# Fitting a nanobody to dynactin subunit 5

The nanobody studied here covers a patch of strands and loops on dynactin subunit 5, where aromatic rings, histidines and a cysteine lie between acidic side chains. All structures and binding outcomes below come from a predictive model, not from measurement.

Target sequence: MELGELLYNKSEYIETASGNKVSRQSVLCGSQNIVLNGKTIVMNDCIIRGDLANVRVGRHCVVKSRSVIRPPFKKFSKGVAFFPLHIGDHVFIEEDCVVNAAQIGSYVHVGKNCVIGRRCVLKDCCKILDNTVLPPETVVPPFTVFSGCPGNLGC

Starting nanobody: QVQLVESGGGLVQAGGSLRLSCAASGFTGSIAAMGWYRQAPGKEREFVAAIMWSGGITYYADSVKGRFTISRDNAKNTVYLQMNSLKPEDTAVYYCAVRASNGRLYSREYFYWGQGTQVTVSS

Predicted complex (target, then binder):
């Protein structure tokens, strides 16, 4: 376990049969619609809104503290529909993010305090720098470093 | 410490071809992907092409699709970029990049960058 990079207290976590570690302080709404594919860590005070639509998270992912995983909606003239949210394998989501994406690929790193807007698509191996706000329906190409902050070399 | 050694840049006339290569070493884990970025004078660094190390799935920027081909040699930890039908707007410093683990199970996957190789396409 990578203790120098991940701060957690094992007594505060529920370990599932497939090796996921889910903080007792996290809120998994509509848990029957949430699939964690194994060895995925959900840290304290995270919110996963499976009550809105299906949420799938791959293997070896980390969702750090206070981050929100919320399926996106689309507004129609007569109402609102929510769409499933899919996250691949080896995804690392730092603290205090709001993830409203439709799809996140594998080996994606989302920095601290990011807002990933409704129905964004984050392709494989992309990196979102700290404090980035992605507008709705942004597609981040694979292997891309993306930022909404001025002055970052990766912008 | 990760090292990337690029080669194959140079001066070429429009319509010509070049082949870039980049060898990666010094990592403690495994490679997830390798690829290429480029930066023209006065412009931001932009994505060119990438290849996933497992499965070999490739990705290209729209500006290079059909002209550039990325490939890999897993045994040598080396990525290649075959650049055909070169145009003056392809002139840039080409940077090799790798996304590799640091040997930790839940580590952040960061890009490691090469020092760049100059490609100049004359009209």
């Amino acid at each position: 376990m990578e203790l120098g990079e991940l701060l957690y207290n094992k007594s505060e976590y529920i370990e599932t049969a497939s090796g996921n570690k889910v903080s007792r302080q996290s809120v998994l709404c509509g848990s029957q619609n949430i699939v964690l594919n194994g060895k995925t860590i959900v840290m304290n005070d995270c919110i996963i809104r499976g009550d809105l639509a299906n949420v799938r998270v791959g293997r070896h992912c980390v969702v750090k503290s206070r981050s929100v995983i919320r399926p996106p909606f689309k507004k129609f003239s007569k109402g609102v529909a929510f769409f499933p949210l899919h996250i691949g394998d080896h995804v690392f989501i730092e603290e205090d993010c709001v993830v409203n994406a439709a799809q996140i690929g594998s080996y994606v790193h989302v920095g601290k305090n990011c807002v990933i807007g409704r129905r964004c698509v984050l392709k494989d191996c992309c990196k979102i720098l700290d404090n980035t706000v992605l507008p709705p329906e942004t597609v981040v190409p694979p292997f891309t470093v993306f930022s909404g902050c001025p002055g970052n070399l990766g912008c | 410490q990760v090292q990337l050694v690029e080669s194959g840049g140079g001066l070429v006339q429009a319509g010509g071809s070049l082949r870039l290569s980049c060898a990666a070493s010094g990592f403690t884990g495994s490679i997830a992907a390798m690829g290429w970025y480029r930066q023209a004078p006065g412009k931001e660094r932009e994505f060119v092409a990438a290849i996933m190390w497992s499965g070999g799935i490739t990705y290209y920027a729209d500006s290079v699709k059909g002209r550039f081909t990325i490939s890999r040699d897993n045994a040598k930890n080396t990525v290649y970029l075959q650049m055909n039908s070169l145009k003056p707007e392809d002139t840039a410093v080409y940077y090799c990049a790798v996304r590799a683990s640091n040997g930790r199970l839940y580590s952040r996957e960061y890009f490691y960058w090469g020092q760049g190789t100059q490609v100049t396409v004359s009209s």

Numbering is sequential along each chain, with no antibody scheme. Each trial mutates the parent, meaning the best nanobody so far, in its binding loops (CDR1 to CDR3).

## Trial 1

What does leucine in place of Arg99 do in CDR3?

Prediction: Binding becomes far more likely, and this variant is the new parent. Arginine hydrogen-bonds to the backbone of target Tyr107 and rests against target Cys125 and Phe143, while leucine keeps only the cysteine contact. This largely nonpolar spot may prefer leucine to a partly buried charge.

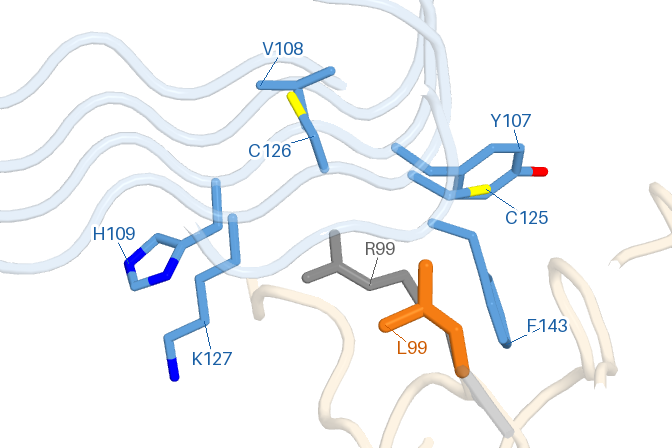
Leucine (new, orange) in place of Arg99 (old, gray), with target Tyr107, Cys125 and Phe143 in blue. Only one of the repeated predictions is pictured each time, with dashes for its possible hydrogen bonds; the text goes by what most predictions agree on, which may be fewer bonds.

## Trial 2

How about valine in place of Tyr59 and aspartate in place of Arg108?

Prediction: The variant is far less likely to bind, and the model cannot place it reliably. In the parent, Tyr59 meets target Pro142, and Arg108 meets target Phe92 and His109. Target Glu94 might repel aspartate, but either mutation could be responsible.

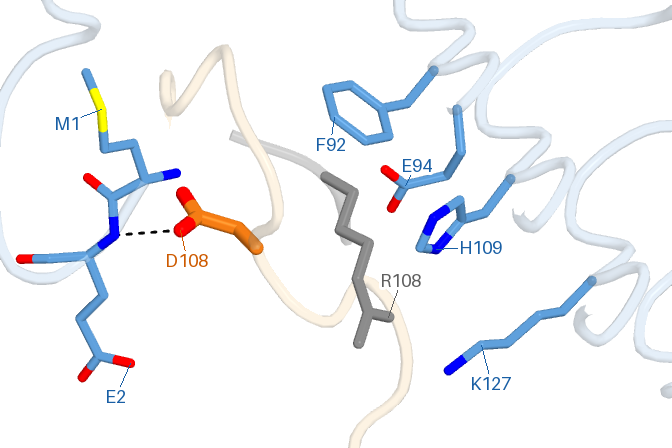
Aspartate in place of Arg108, near target Phe92, Glu94 and His109.

## Trial 3

What follows from glutamine in place of Gly35, phenylalanine in place of Tyr59 and lysine in place of Arg108?

Prediction: Binding is much less likely, with no dependable pose. Two changes are conservative, while glutamine adds bulk beside target Phe143 and may crowd it.

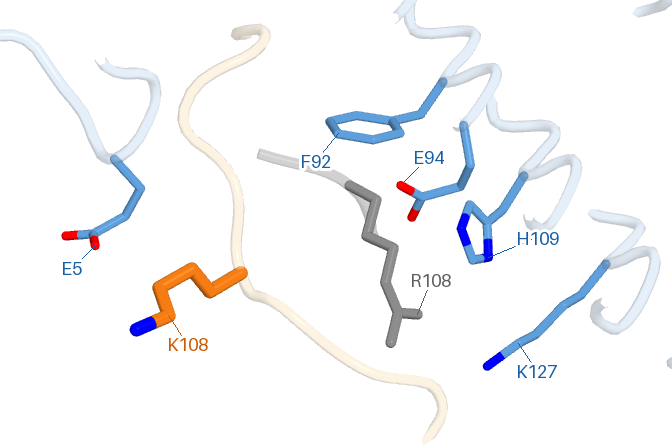
Lysine in place of Arg108, overlaid on the parent's pose near target Phe92 and Glu94.

## Trial 4

And glutamate in place of Gly35, with glycine in place of Ala50?

Prediction: The model finds binding far less likely and the placement uncertain. Both positions face target Phe143, so the pair plausibly puts a charge beside that ring while removing a supporting methyl group.

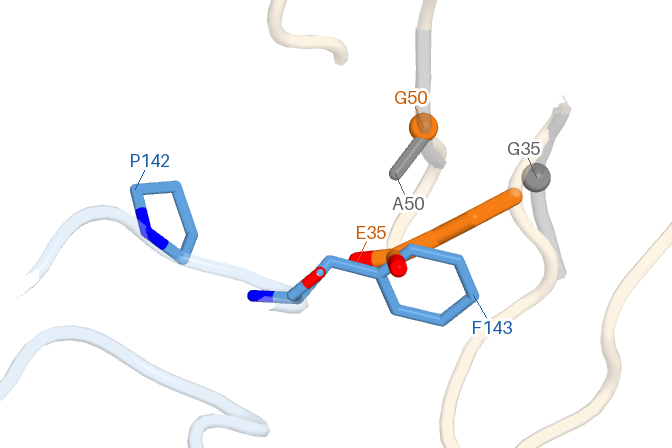
Glutamate in place of Gly35 and glycine in place of Ala50, overlaid on the parent's pose by target Pro142 and Phe143.

## Trial 5

What happens with leucine in place of both Met52 and Glu109?

Prediction: This design is more likely to bind and becomes the parent. Leu52 keeps methionine's contact with target Asp124 but loses target Tyr107 and Cys125. Leu109, like glutamate, lies against target Tyr107. A nonpolar neighbor may suit that ring better, though neither mutation is tested alone.

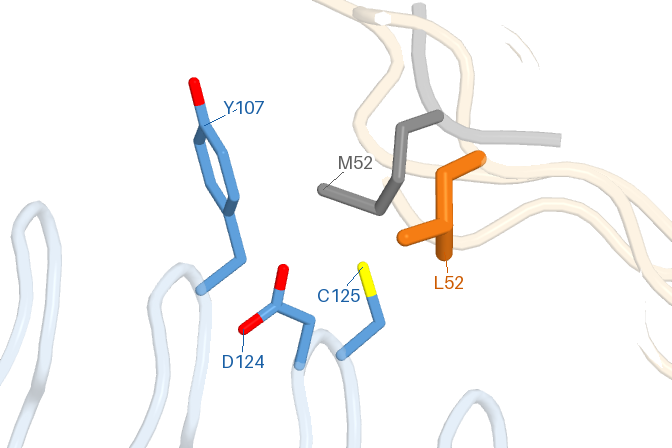
Leucine in place of Met52, with target Tyr107, Asp124 and Cys125.

## Trial 6

What does glycine in place of Ser107 change?

Prediction: Binding is about as likely as before, so the parent stays. Either residue only grazes target Phe92. New backbone hydrogen bonds from binder Leu109 may offset losses elsewhere, including Arg104's salt bridge to target Glu2.

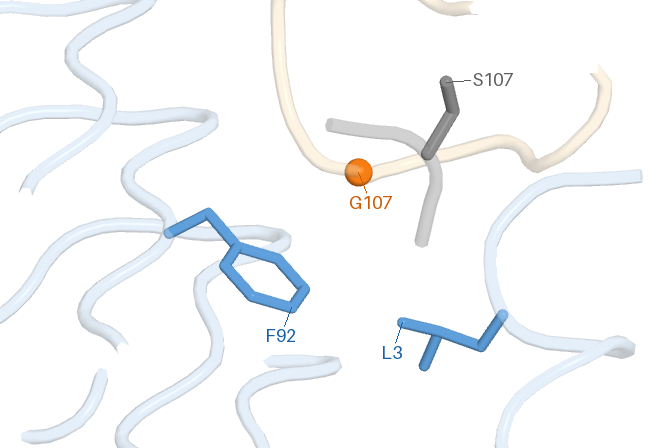
Glycine in place of Ser107, near target Leu3 and Phe92.

## Trial 7

How does isoleucine in place of Leu99 fare?

Prediction: It is less likely to bind. Isoleucine keeps target Cys125 and reaches target Phe143, but binder Phe111 loses that ring. Branching nearer the backbone may disturb the neighboring packing.

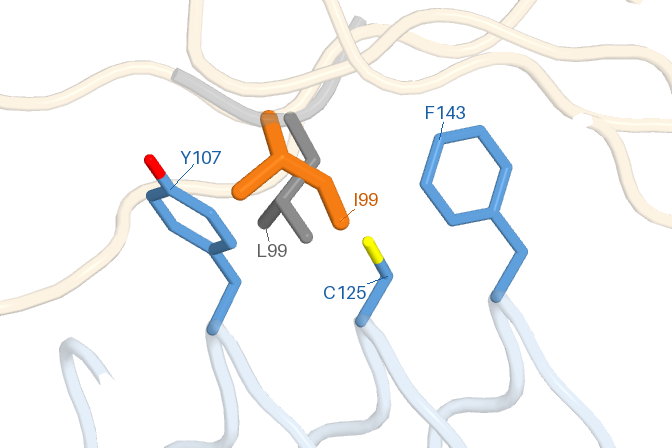
Isoleucine in place of Leu99, with target Cys125 and Phe143.

## Trial 8

What about arginine in place of Leu52, alanine in place of Ser107 and tyrosine in place of Arg108?

Prediction: Together they make binding far less likely. Arg52 gains a salt bridge to target Asp124, and alanine still only brushes target Phe92. Salt bridges from binder positions 108 and 104 to target Glu94 and Glu2 disappear, perhaps outweighing the gain.

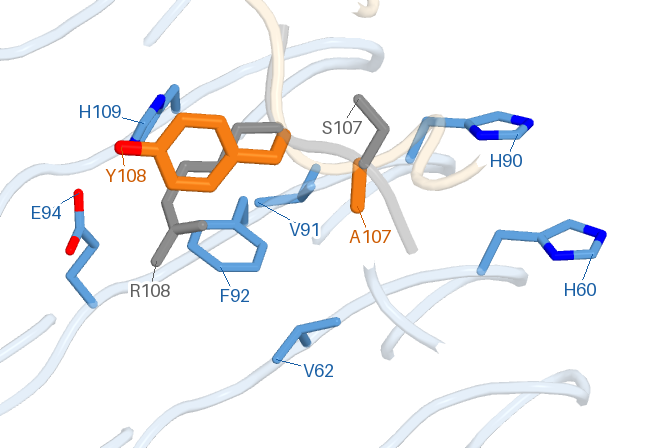
Tyrosine in place of Arg108 and alanine in place of Ser107, near target Phe92, Glu94 and His109.

## Trial 9

How does CDR3 respond to tyrosine in place of Arg104, proline in place of Tyr106 and glycine in place of Ser107?

Prediction: Binding is more likely, and all three mutations carry forward. Position 104 trades its salt bridge with target Glu2 for contact with target Gly4. Position 106 keeps target Leu3 but leaves target Lys39, Ile41 and Val62 for His60, Cys61, His90, Val91 and Phe92. Rigid proline beside flexible glycine may help the loop settle there, although the credit cannot be divided.

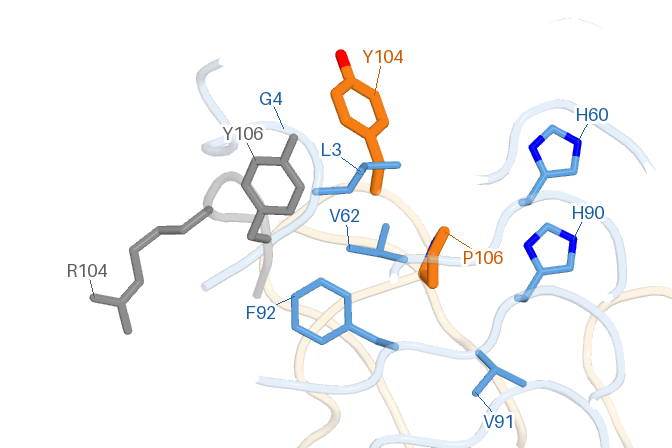
Proline in place of Tyr106 and tyrosine in place of Arg104, with the old binder overlaid on the new pose near target Gly4, His60 and Phe92.

## Trial 10

What does tyrosine in place of Arg108 do alone?

Prediction: The nanobody is far less likely to bind. Tyrosine still touches target Phe92 and His109, but a hydrogen bond replaces the salt bridge to target Glu94, and the backbone bond to target Glu2 goes. Charge pairing appears to matter here.

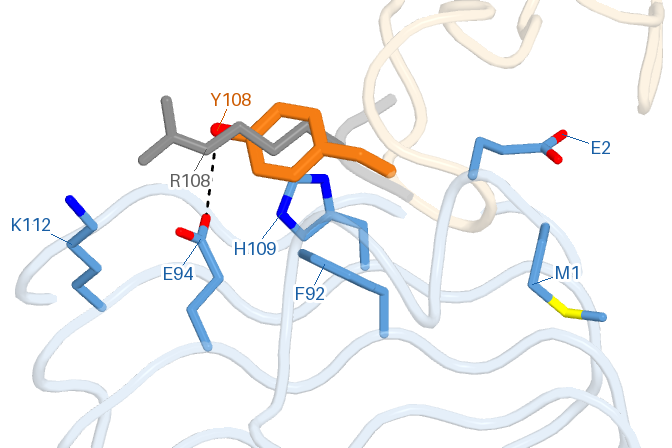
Tyrosine in place of Arg108, with target Glu2, Phe92 and Glu94.

## Trial 11

What comes of lysine in place of Ala50 in CDR2?

Prediction: Binding is much less likely, and no reliable complex emerges. Alanine sits against target Phe143, where a long, charged side chain probably cannot fit.

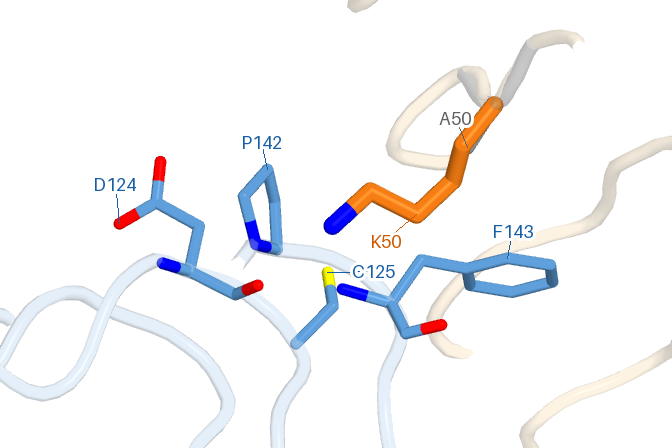
Lysine in place of Ala50, overlaid on the parent's pose near target Asp124 and Phe143.

## Trial 12

And asparagine in place of Tyr59?

Prediction: By the model, it is far less likely to bind. Asparagine retains target Pro142 but loses tyrosine's hydrogen bond and packing with target Asp124, presumably for lack of reach.

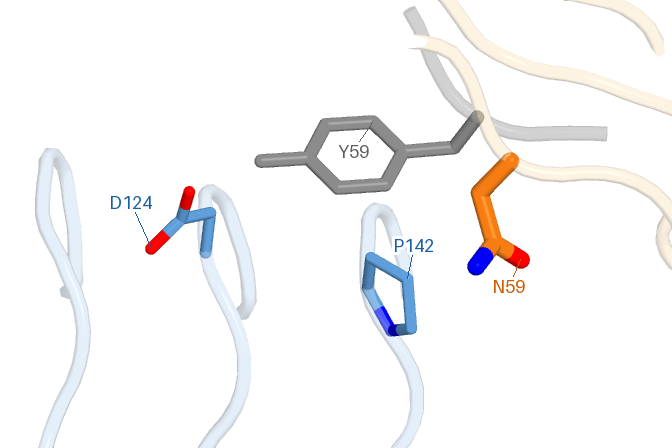
Asparagine in place of Tyr59, with target Asp124 and Pro142.

## Trial 13

What is the effect of leucine in place of Ser101?

Prediction: Binding becomes far less likely. Serine only skims target Glu2 and leucine finds no lasting partner, so direct contacts explain little. Losses at binder Leu105, Pro106 and Arg108 suggest an altered CDR3 shape.

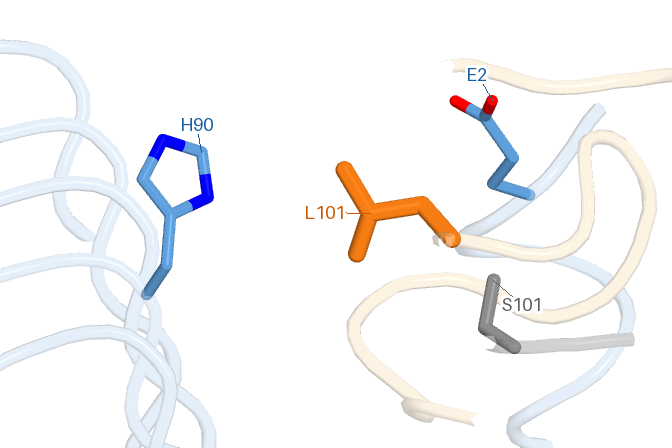
Leucine in place of Ser101, near target Glu2 and His90.

## Trial 14

How do isoleucine in place of Met34, asparagine in place of Arg108 and glutamine in place of Leu109 combine?

Prediction: The combination is far less likely to bind. Position 34 loses its faint touch on target Phe143, and asparagine lacks the salt bridge to target Glu94. Glutamine meets target Tyr107 but drops leucine's backbone hydrogen bonds to target His109 and Lys127. Any of these losses could contribute.

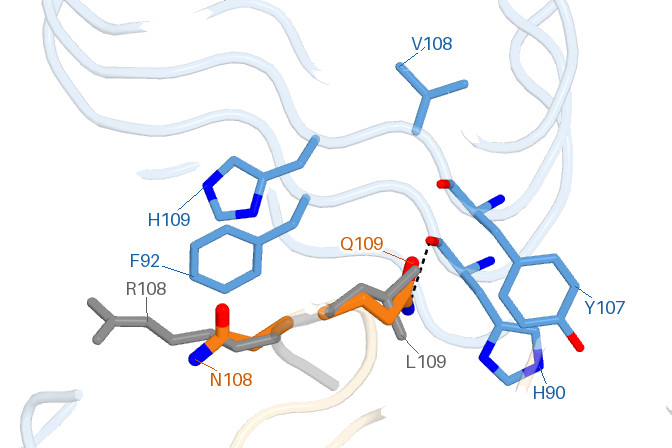
Asparagine in place of Arg108 and glutamine in place of Leu109, with the old binder overlaid on the new pose near target Phe92, Tyr107 and His109.

## Trial 15

What about lysine in place of Leu109?

Prediction: The model makes binding much less likely. Lysine keeps both backbone hydrogen bonds and adds a bond to the backbone of target His90, yet loses target Val108. Binder Leu105 and Pro106 also shed contacts, so nonpolar packing seems worth more than the extra bond.

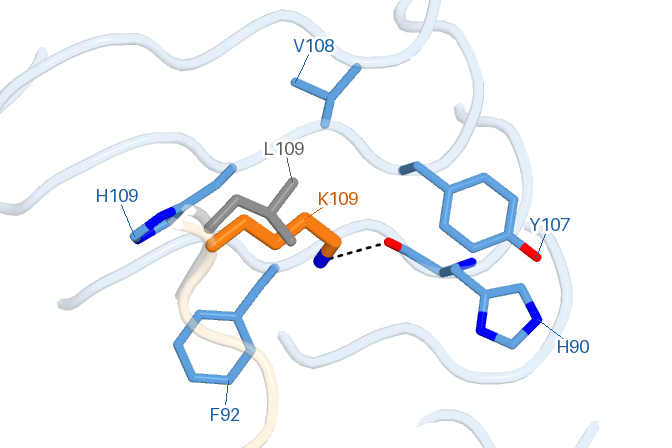
Lysine in place of Leu109, with target His90, Val108 and His109.

## Trial 16

What results from arginine in place of Tyr59, tyrosine in place of Arg108 and phenylalanine in place of Leu109?

Prediction: This variant is far less likely to bind, and its pose is too uncertain to interpret. Tyrosine at binder position 108 is costly alone, so the other mutations cannot be judged.

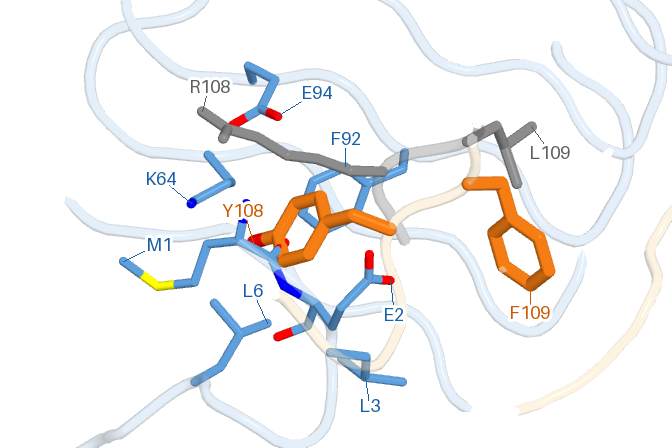
Tyrosine in place of Arg108 and phenylalanine in place of Leu109, overlaid on the parent's pose near target Phe92 and Glu94.

## Trial 17

What happens with arginine in place of Gly107, valine in place of Arg108 and histidine in place of Phe111?

Prediction: Binding is far less likely, and the nanobody shifts. Arg107 makes only glancing contacts, and valine cannot pair with target Glu94. Histidine hydrogen-bonds to the backbone of target Cys125 but gives up target Phe143 and Thr144. Lost charge pairing and lost packing may both matter.

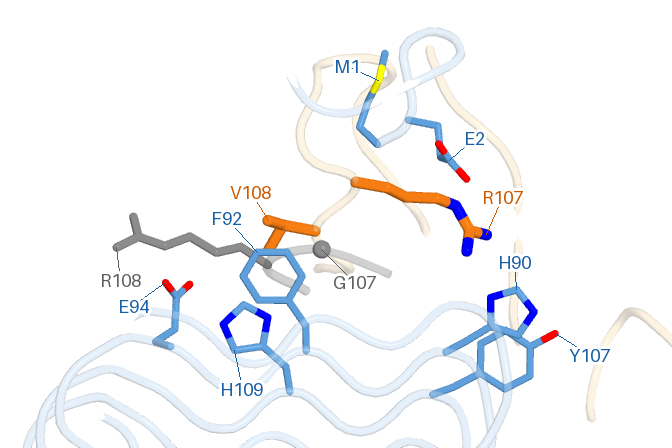
Valine in place of Arg108 and arginine in place of Gly107, near target Phe92, Glu94 and His109.

## What does this target want from a binder?

The best design comes from trial 9 and carries Leu52, Leu99, Tyr104, Pro106, Gly107 and Leu109. The model places it confidently and finds it far more likely to bind than the starting nanobody.

Final nanobody: QVQLVESGGGLVQAGGSLRLSCAASGFTGSIAAMGWYRQAPGKEREFVAAILWSGGITYYADSVKGRFTISRDNAKNTVYLQMNSLKPEDTAVYYCAVLASNGYLPGRLYFYWGQGTQVTVSS

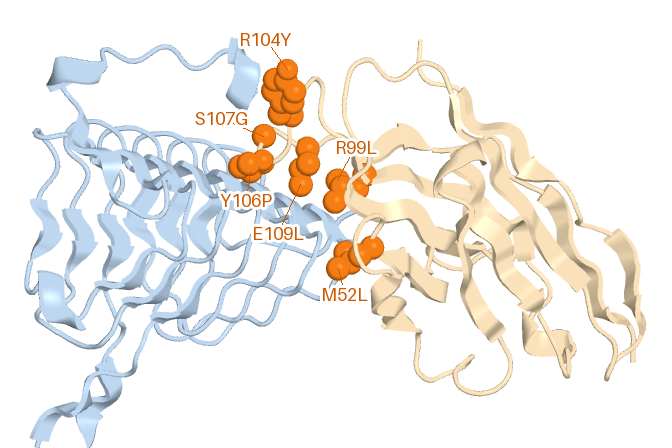
The final complex, with the target pale blue, the binder pale orange and side chains changed from the start as orange spheres.

The predictions favor enclosing target Phe143 with the binder's aromatic Tyr37, Phe47 and Phe111 and its small Ala33, Ala50 and Ala97. They favor leucines at binder positions 52 and 99 beside target Cys125, and at 109 against target Val108 and His109. Binder Pro106, introduced with Tyr104 and Gly107, covers the patch around target His60 and Phe92. Two polar anchors complete the interface: binder Tyr59 reaches target Asp124, and binder Arg108 pairs with target Glu94.

On the binder, the predictions argue against replacing either anchor, and against lysine at 50 or 109, isoleucine at 99 and leucine at 101. Bulk at Gly35 also looks unfavorable, though it is only tried alongside other mutations.